# Mutating an antibody Fv against a peptidase A2 domain-containing protein

The target, a peptidase A2 domain-containing protein from unclassified Nitrososphaerota (possibly just one domain of it): MTNLQLTALNSRFYAPCTAHGEKIRNLHAMIDTGSNVTAVRSDICQDLSLLHAGTLPMGCVHGAHADMLVQRYFCTITLGKKDRRIIVYELGKLVEGGNAIDAILGLNMLEGCRMTLDWERMEGTLEV

The starting Fv, heavy and light variable domains: VH: EVQLQQSGPELVKPGASVKVSCKASGYTYKNSDTYWVKQNHGESLEWIAYIVESPGRAFYNQKFQGKATVTLDKSSSTAFMHLNSLTSEDSAVYYCARYGDYRDFWGQGTLVTVSA VL: QAVVTQESALTTSPGETVTLTCRSSTGVVDDQHVYNWVQEKPDHLFSGLIGVDNKRAPGVPARFSGSLTGDKAVLTITGAQTEDEAIYFCALLYSTNWVFGGGTKLTVL

The predicted pose of the binder on its target:
Amino acid sequence: MTNLQLTALNSRFYAPCTAHGEKIRNLHAMIDTGSNVTAVRSDICQDLSLLHAGTLPMGCVHGAHADMLVQRYFCTITLGKKDRRIIVYELGKLVEGGNAIDAILGLNMLEGCRMTLDWERMEGTLEV
Amino acid sequence: EVQLQQSGPELVKPGASVKVSCKASGYTYKNSDTYWVKQNHGESLEWIAYIVESPGRAFYNQKFQGKATVTLDKSSSTAFMHLNSLTSEDSAVYYCARYGDYRDFWGQGTLVTVSA
Amino acid sequence: QAVVTQESALTTSPGETVTLTCRSSTGVVDDQHVYNWVQEKPDHLFSGLIGVDNKRAPGVPARFSGSLTGDKAVLTITGAQTEDEAIYFCALLYSTNWVFGGGTKLTVL
């Protein structure tokens, strides 16, 4: 098990991770236990030349009823010392606390990890 | 039209190694996953490993960790699977499949027979 | 350890609609999962049928369709033909691991 120290910003917790493709990108990745999916900013997906994994109507994501399609990609993400190859959804621009958010880590990335979050002290750890 | 051509059958002795090739033609997409699958005597299928063209990374079924090594030669569009320390349990038909353009393309299979 | 479960055998008649299912021991199969459908014809010829986003491979007849129904992946053959007699495998991706089902032997009488 690798213990990661999480970064806290505006009551949200961020994990250090990297995405692998034609390049390696360090991700400013927000942990979201309320999401079944992991998302990566669309320009990062393009820069890494990630393999397409299909599309979904926007209404299949978070209940929005729209005809817009969300692109999905296969992405290799390193969290701690473990690699996972998962489907990621493209993420539009999102800024939190003045910083661009590169990724949202959902339950498919958190499975098998032990997470401790302390909102009183604004501290967190993730055992991967 | 995408076609995967595998190398021919192998008859080898226990303890030997074999290297199976899988050449893709007509494949024009920038990236791919190439998968290797074992079929025991026409029964169940087991995935062995796959290799992602970019970043050139392989992932292995734990059962085949140390048994199989997969590589990709991008310039020839040829994937390889090396099986070491062969035993009679490794006798099977081995398939490559390449994921691209939202689906898989399969090779014709390579029979490996390990006989004393 | 994840297990993928398929019907072992199904029998249908030409012109009928038949539905093959693919279940995961880990729970619901939904759009978070990568799954594929592969056909094995009697001479050990494997052909991809349905890939990601339920796209048919080139040359696969329109009577083959993939979907997600309830908690499982489904392959539907609408108007089965005698040539559809084959073994049908589904495979699911769990993190970095692919797991195949046992295959469904479809007989068309």

The site consists mostly of target strands, including H20, A53 to T55, F74, T76 and D83 to I87, with loops contributing G21, E22 and S49 to H52. At the start, heavy D33 forms a salt bridge with target R85, heavy R57 forms one with target D83, and heavy Y99 lies against target L51 and F74. Numbering is sequential along each chain, not an antibody scheme, and binder residues are marked heavy or light.

All structures and binding effects here are computed rather than measured, so they may be mistaken.

## Heavy V52A

What happens to predicted binding with heavy V52A is that it goes up. This CDR-H2 position rests against target R85 with either side chain. With alanine, heavy P55 also reaches target T76, although light D31 and Q32 lose hydrogen bonds to target R72 and Y89. My reading is that removing valine's branches lets the loop settle closer. This candidate becomes the current lead.

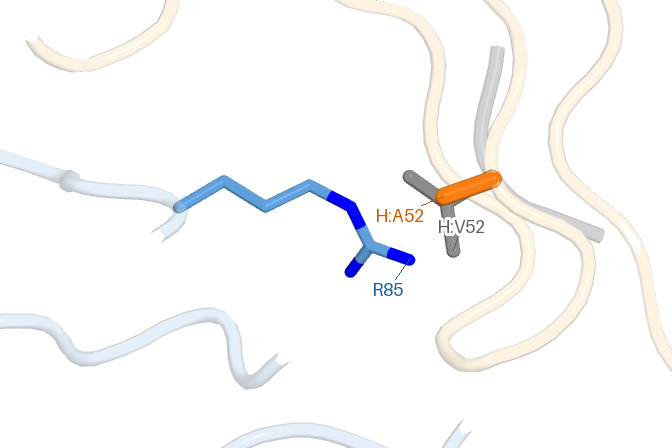
Heavy V52A beside target R85, with the old side chain gray, the new one orange and target residues blue. Throughout, dashed lines are the polar contacts of just the one model drawn; a bond that most other predictions lack is treated as absent in the text.

## Light T96R

Put simply, light T96R is predicted to make this binder stick much less tightly. The CDR-L3 threonine sits against target R84 and R85, while the arginine variant has no reliable pose. A long, positive side chain beside those arginines plausibly brings both crowding and repulsion. Threonine stays.

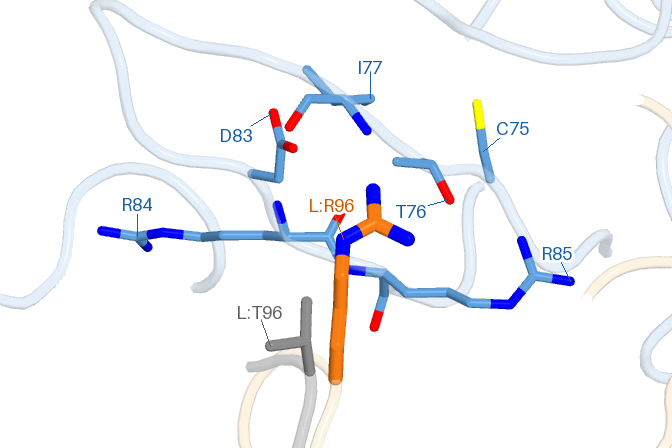
Light T96R laid onto the earlier pose, near target D83, R84 and R85.

## Heavy Y102D

Heavy Y102D is worth a look, because it greatly improves predicted binding. The CDR-H3 tyrosine lies across target H52, A53 and G54, whereas aspartate hydrogen-bonds to H52 and the G54 backbone. Light S95 and T96 also gain hydrogen bonds to the backbone of target N108 and R85, respectively. A short acceptor seems to suit this stretch better than a bulky ring. The current lead now carries heavy V52A and Y102D.

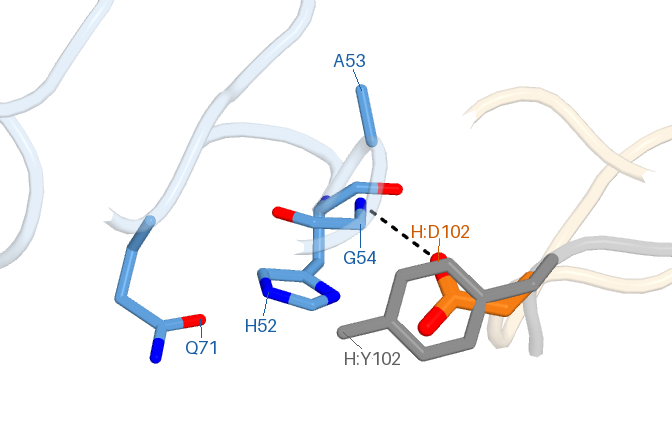
Heavy Y102D next to target H52, A53 and G54.

## Light T96R, with heavy D102 present

Per the model, light T96R probably lowers affinity sharply in this background too. Threonine here hydrogen-bonds to the target R85 backbone, and arginine again leaves the complex without a dependable pose. Seeing this in both backgrounds suggests a local problem of size or charge, so the mutation is dropped.

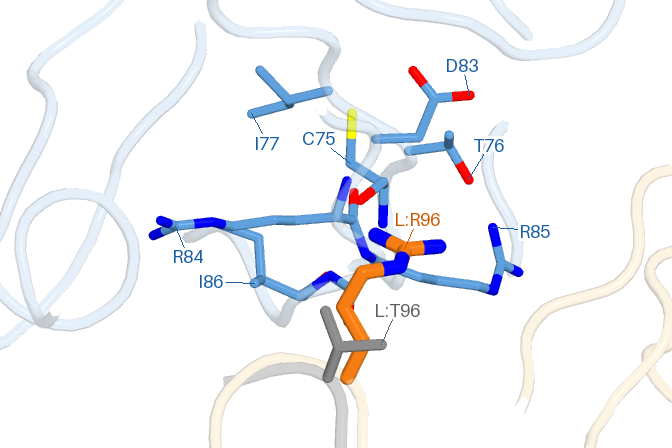
Light T96R overlaid on the earlier pose, alongside target R84, R85 and I86.

## Heavy R57A

The binder bearing heavy R57A falls far short of the current lead in predicted binding. This CDR-H2 arginine makes a salt bridge with target D83 and both touches and hydrogen-bonds to target H20. Alanine has neither the reach nor the charge for that, and no convincing pose emerges. Arginine looks like an anchor and is kept.

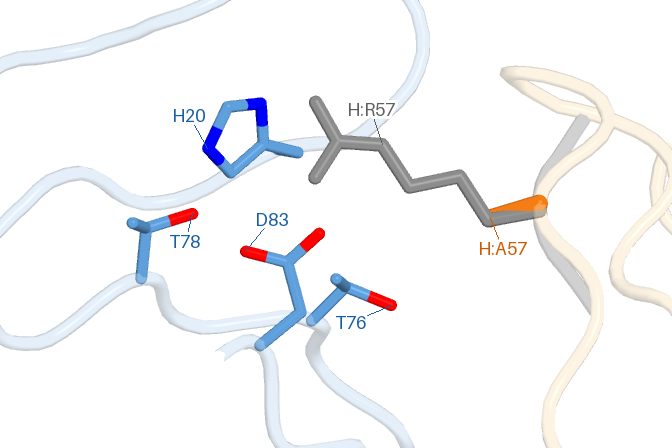
Heavy R57A placed on the earlier pose, with target H20, T76, T78 and D83.

## Light Q32S

For light Q32S, the predicted effect on binding is neutral. Glutamine in CDR-L1 leans on target N36, while the shorter serine only grazes N36, V37 and Y89. That packing apparently contributes little, and the current lead stands.

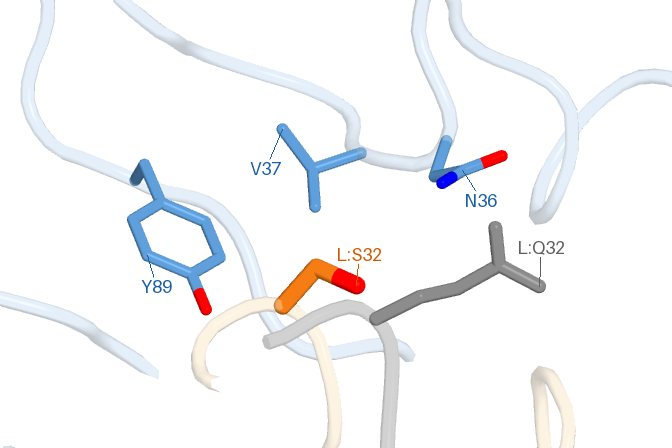
Light Q32S near target N36, V37 and Y89, with the old binder laid onto the new pose.

## Heavy S54A

With heavy S54A, predicted binding stays put. The CDR-H2 serine hydrogen-bonds to the backbone of target G21 and E22, and alanine simply rests against E22. Those bonds may be worth little more than the bonds to water they replace. The mutation is not carried forward.

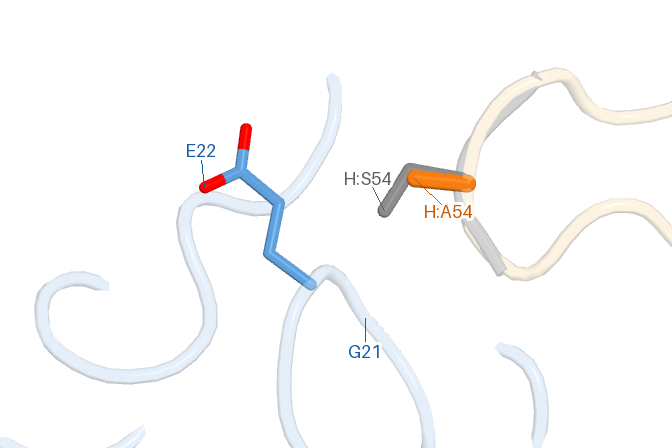
Heavy S54A beside target G21 and E22.

## Heavy S54N

In plain terms, heavy S54N is expected to leave the binder sticking about as before. Asparagine trades serine's backbone hydrogen bonds for packing against target G21 and E22, and heavy R57 loses its contacts with target H20. Serine stays, but the position seems tolerant, and the H20 contacts look dispensable.

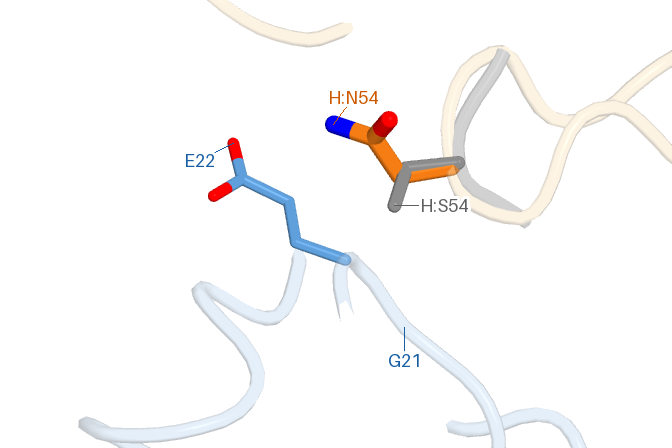
Heavy S54N beside target G21 and E22.

## Light D31T

Light D31T is of interest because it hardly moves predicted binding. Aspartate in CDR-L1 just brushes target Y89, and with threonine the binder's backbone hydrogen-bonds to that residue. An extra bond at what is probably the rim brings no clear gain, so the current lead is unchanged.

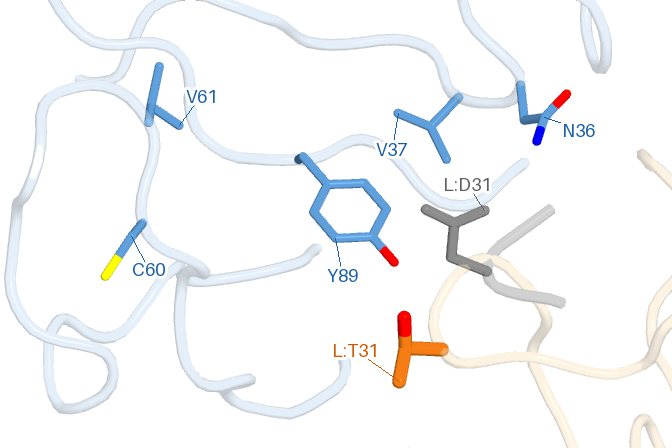
Light D31T with target N36, V37 and Y89 nearby.

## Light S95D

According to the model, light S95D probably leaves affinity where it is. This CDR-L3 position swaps a hydrogen bond to the target N108 backbone for a salt bridge with target R84, and light L93 picks up target F74. Meanwhile heavy R57 loses target H20 and heavy F59 loses target T76. The gains and losses may cancel, and serine is retained.

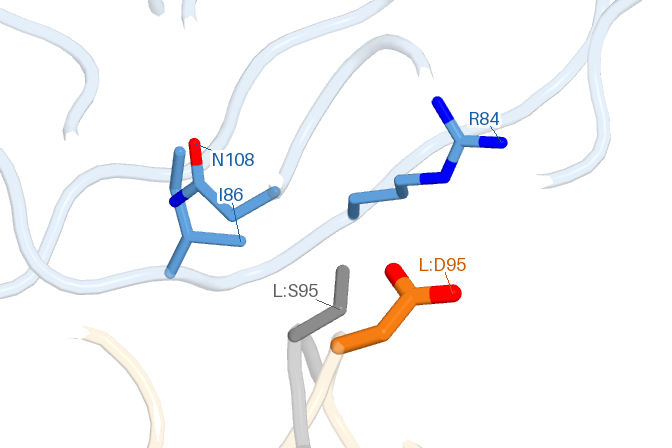
Light S95D near target R84, I86 and N108.

## Heavy A52Q

The binder bearing heavy A52Q is predicted to underperform the current lead by a wide margin. Alanine fits against target R85, but glutamine yields no trustworthy pose. Together with the valine comparison, this suggests there is room for only a very small side chain. Alanine stays.

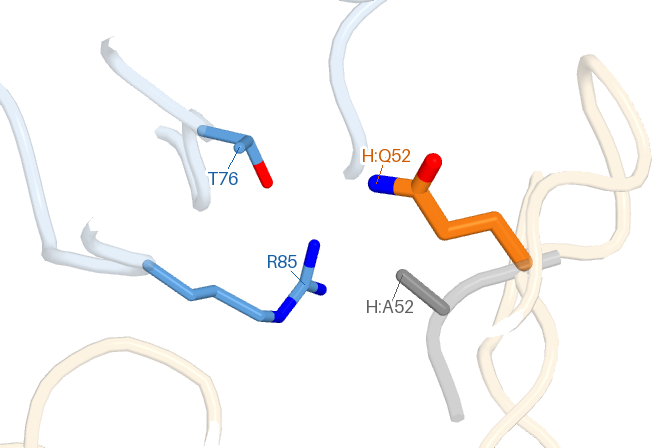
Heavy A52Q with target T76 and R85.

## Light D31K

Light D31K comes out neutral for predicted binding. Where aspartate skims target Y89, lysine makes only glancing contact with L56, R72 and Y89. Acidic, neutral and basic residues all fare alike here, as expected of a peripheral position. The current lead keeps aspartate.

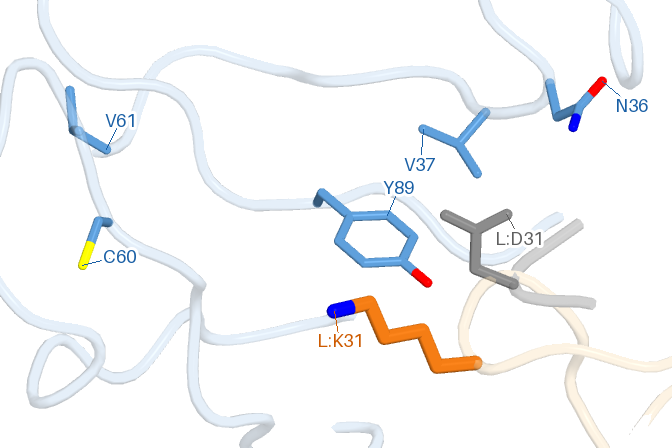
Light D31K shown with target N36, V37 and Y89.

## Heavy D101E

What heavy D101E does to predicted binding is essentially nothing. Neither aspartate nor glutamate at this CDR-H3 position keeps a lasting contact with the target, even though heavy D102 next door does. The longer acid apparently finds no partner and is not adopted.

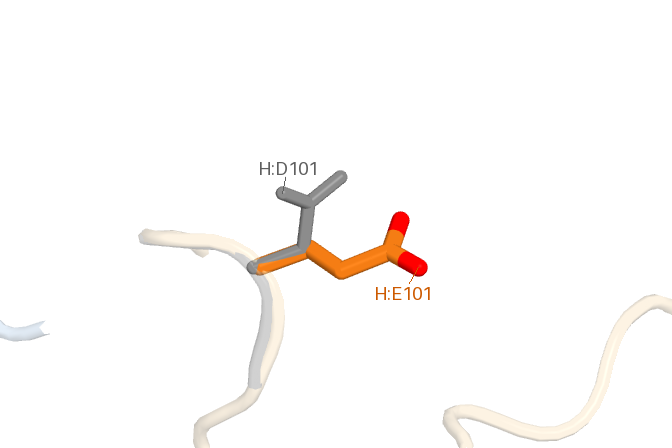
Heavy D101E, with no target residue close enough to be drawn.

## Light D53K

Simply put, light D53K is predicted to loosen the binder's hold. Both side chains at this CDR-L2 position lie against target G54. A backbone hydrogen bond to target R72 shifts from light V52 to light D31, which also gains contact with target L56. These changes don't clearly explain the drop, though a positive charge near R72 could be unwelcome. Aspartate stays.

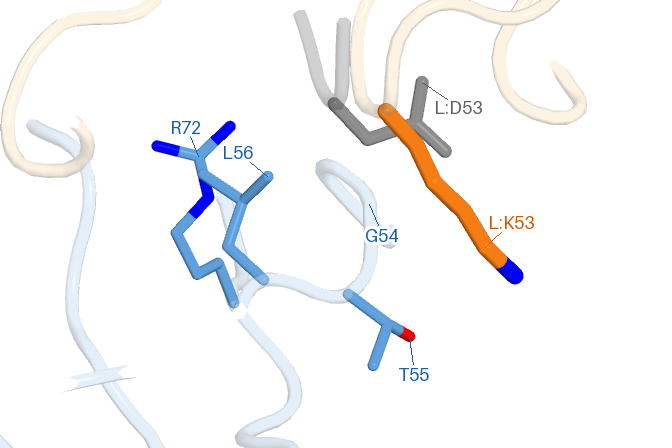
Light D53K near target G54, T55, L56 and R72.

## Heavy A52V

Heavy A52V, a return to the starting residue, deserves a look because it severely impairs predicted binding. Valine still touches target R85, but CDR-H2 loses contacts: heavy S54 with the target G21 backbone, heavy P55 with target T76, and heavy R57's hydrogen bond to target H20. Light V34 and T96 gain packing on target F74 and R84, which does not compensate.

Similar losses are tolerated in other candidates, so I suspect the real cost is valine's bulk changing how the whole loop sits. The current lead keeps alanine.

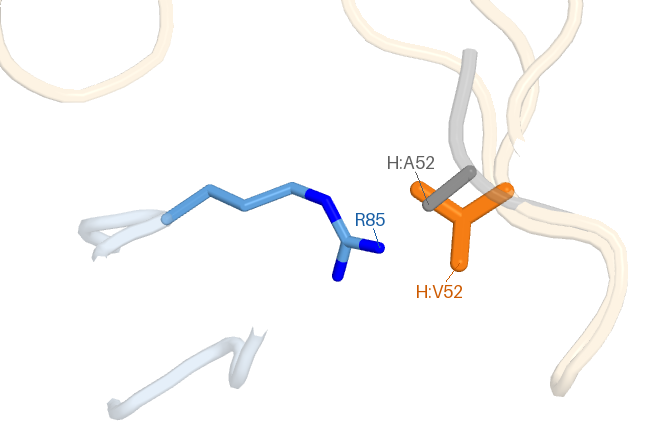
Heavy A52V beside target R85.

## Heavy Y99R

Per the model, heavy Y99R probably cuts affinity substantially. The CDR-H3 tyrosine covers target L51 and F74 and hydrogen-bonds to the target H52 backbone, while arginine keeps only F74. Heavy N31 also loses target L51, and heavy D102 loses its bond to H52. New contacts from heavy N31 to target E22 and light V52 to F74 don't make up for it. This hydrophobic patch likely prefers a ring to a flexible, charged chain, so tyrosine stays.

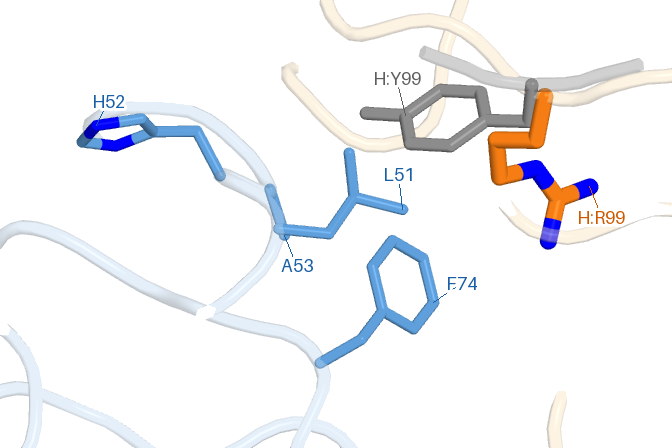
Heavy Y99R among target L51, H52, A53 and F74.

## The final design

The best design overall carries heavy V52A and heavy Y102D. Its predicted binding is far better than that of the starting Fv, with moderate confidence in the modelled interface.

Its sequence: VH: EVQLQQSGPELVKPGASVKVSCKASGYTYKNSDTYWVKQNHGESLEWIAYIAESPGRAFYNQKFQGKATVTLDKSSSTAFMHLNSLTSEDSAVYYCARYGDDRDFWGQGTLVTVSA VL: QAVVTQESALTTSPGETVTLTCRSSTGVVDDQHVYNWVQEKPDHLFSGLIGVDNKRAPGVPARFSGSLTGDKAVLTITGAQTEDEAIYFCALLYSTNWVFGGGTKLTVL

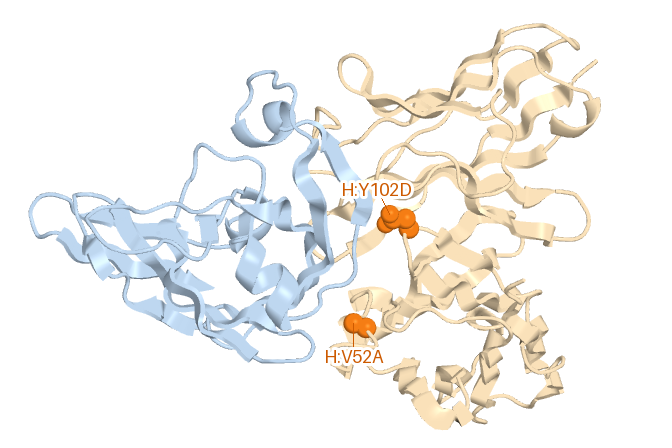
The whole final complex, target pale blue and binder pale orange, with side chains that differ from the start as orange spheres.

## What this target wants

The predictions favor an interface carried mainly by CDR-H2 and CDR-H3. That means tiny alanine at heavy 52 against target R85, arginine at heavy 57 to reach target D83, tyrosine at heavy 99 over target L51 and F74, and a short, hydrogen-bonding aspartate at heavy 102 for target H52 and G54. Heavy D33, Y50 and F59 also contact R85, but no candidate tests them.

On the light chain, the predictions favor threonine at 96 and aspartate at 53. Light 31, 32 and 95 and heavy 54 and 101 accept the mutations tried without a clear gain, even when a new hydrogen bond or salt bridge appears.

The changes they disfavor are added bulk at heavy 52, removal of the heavy 57 arginine, and positive side chains at light 96, light 53 or heavy 99.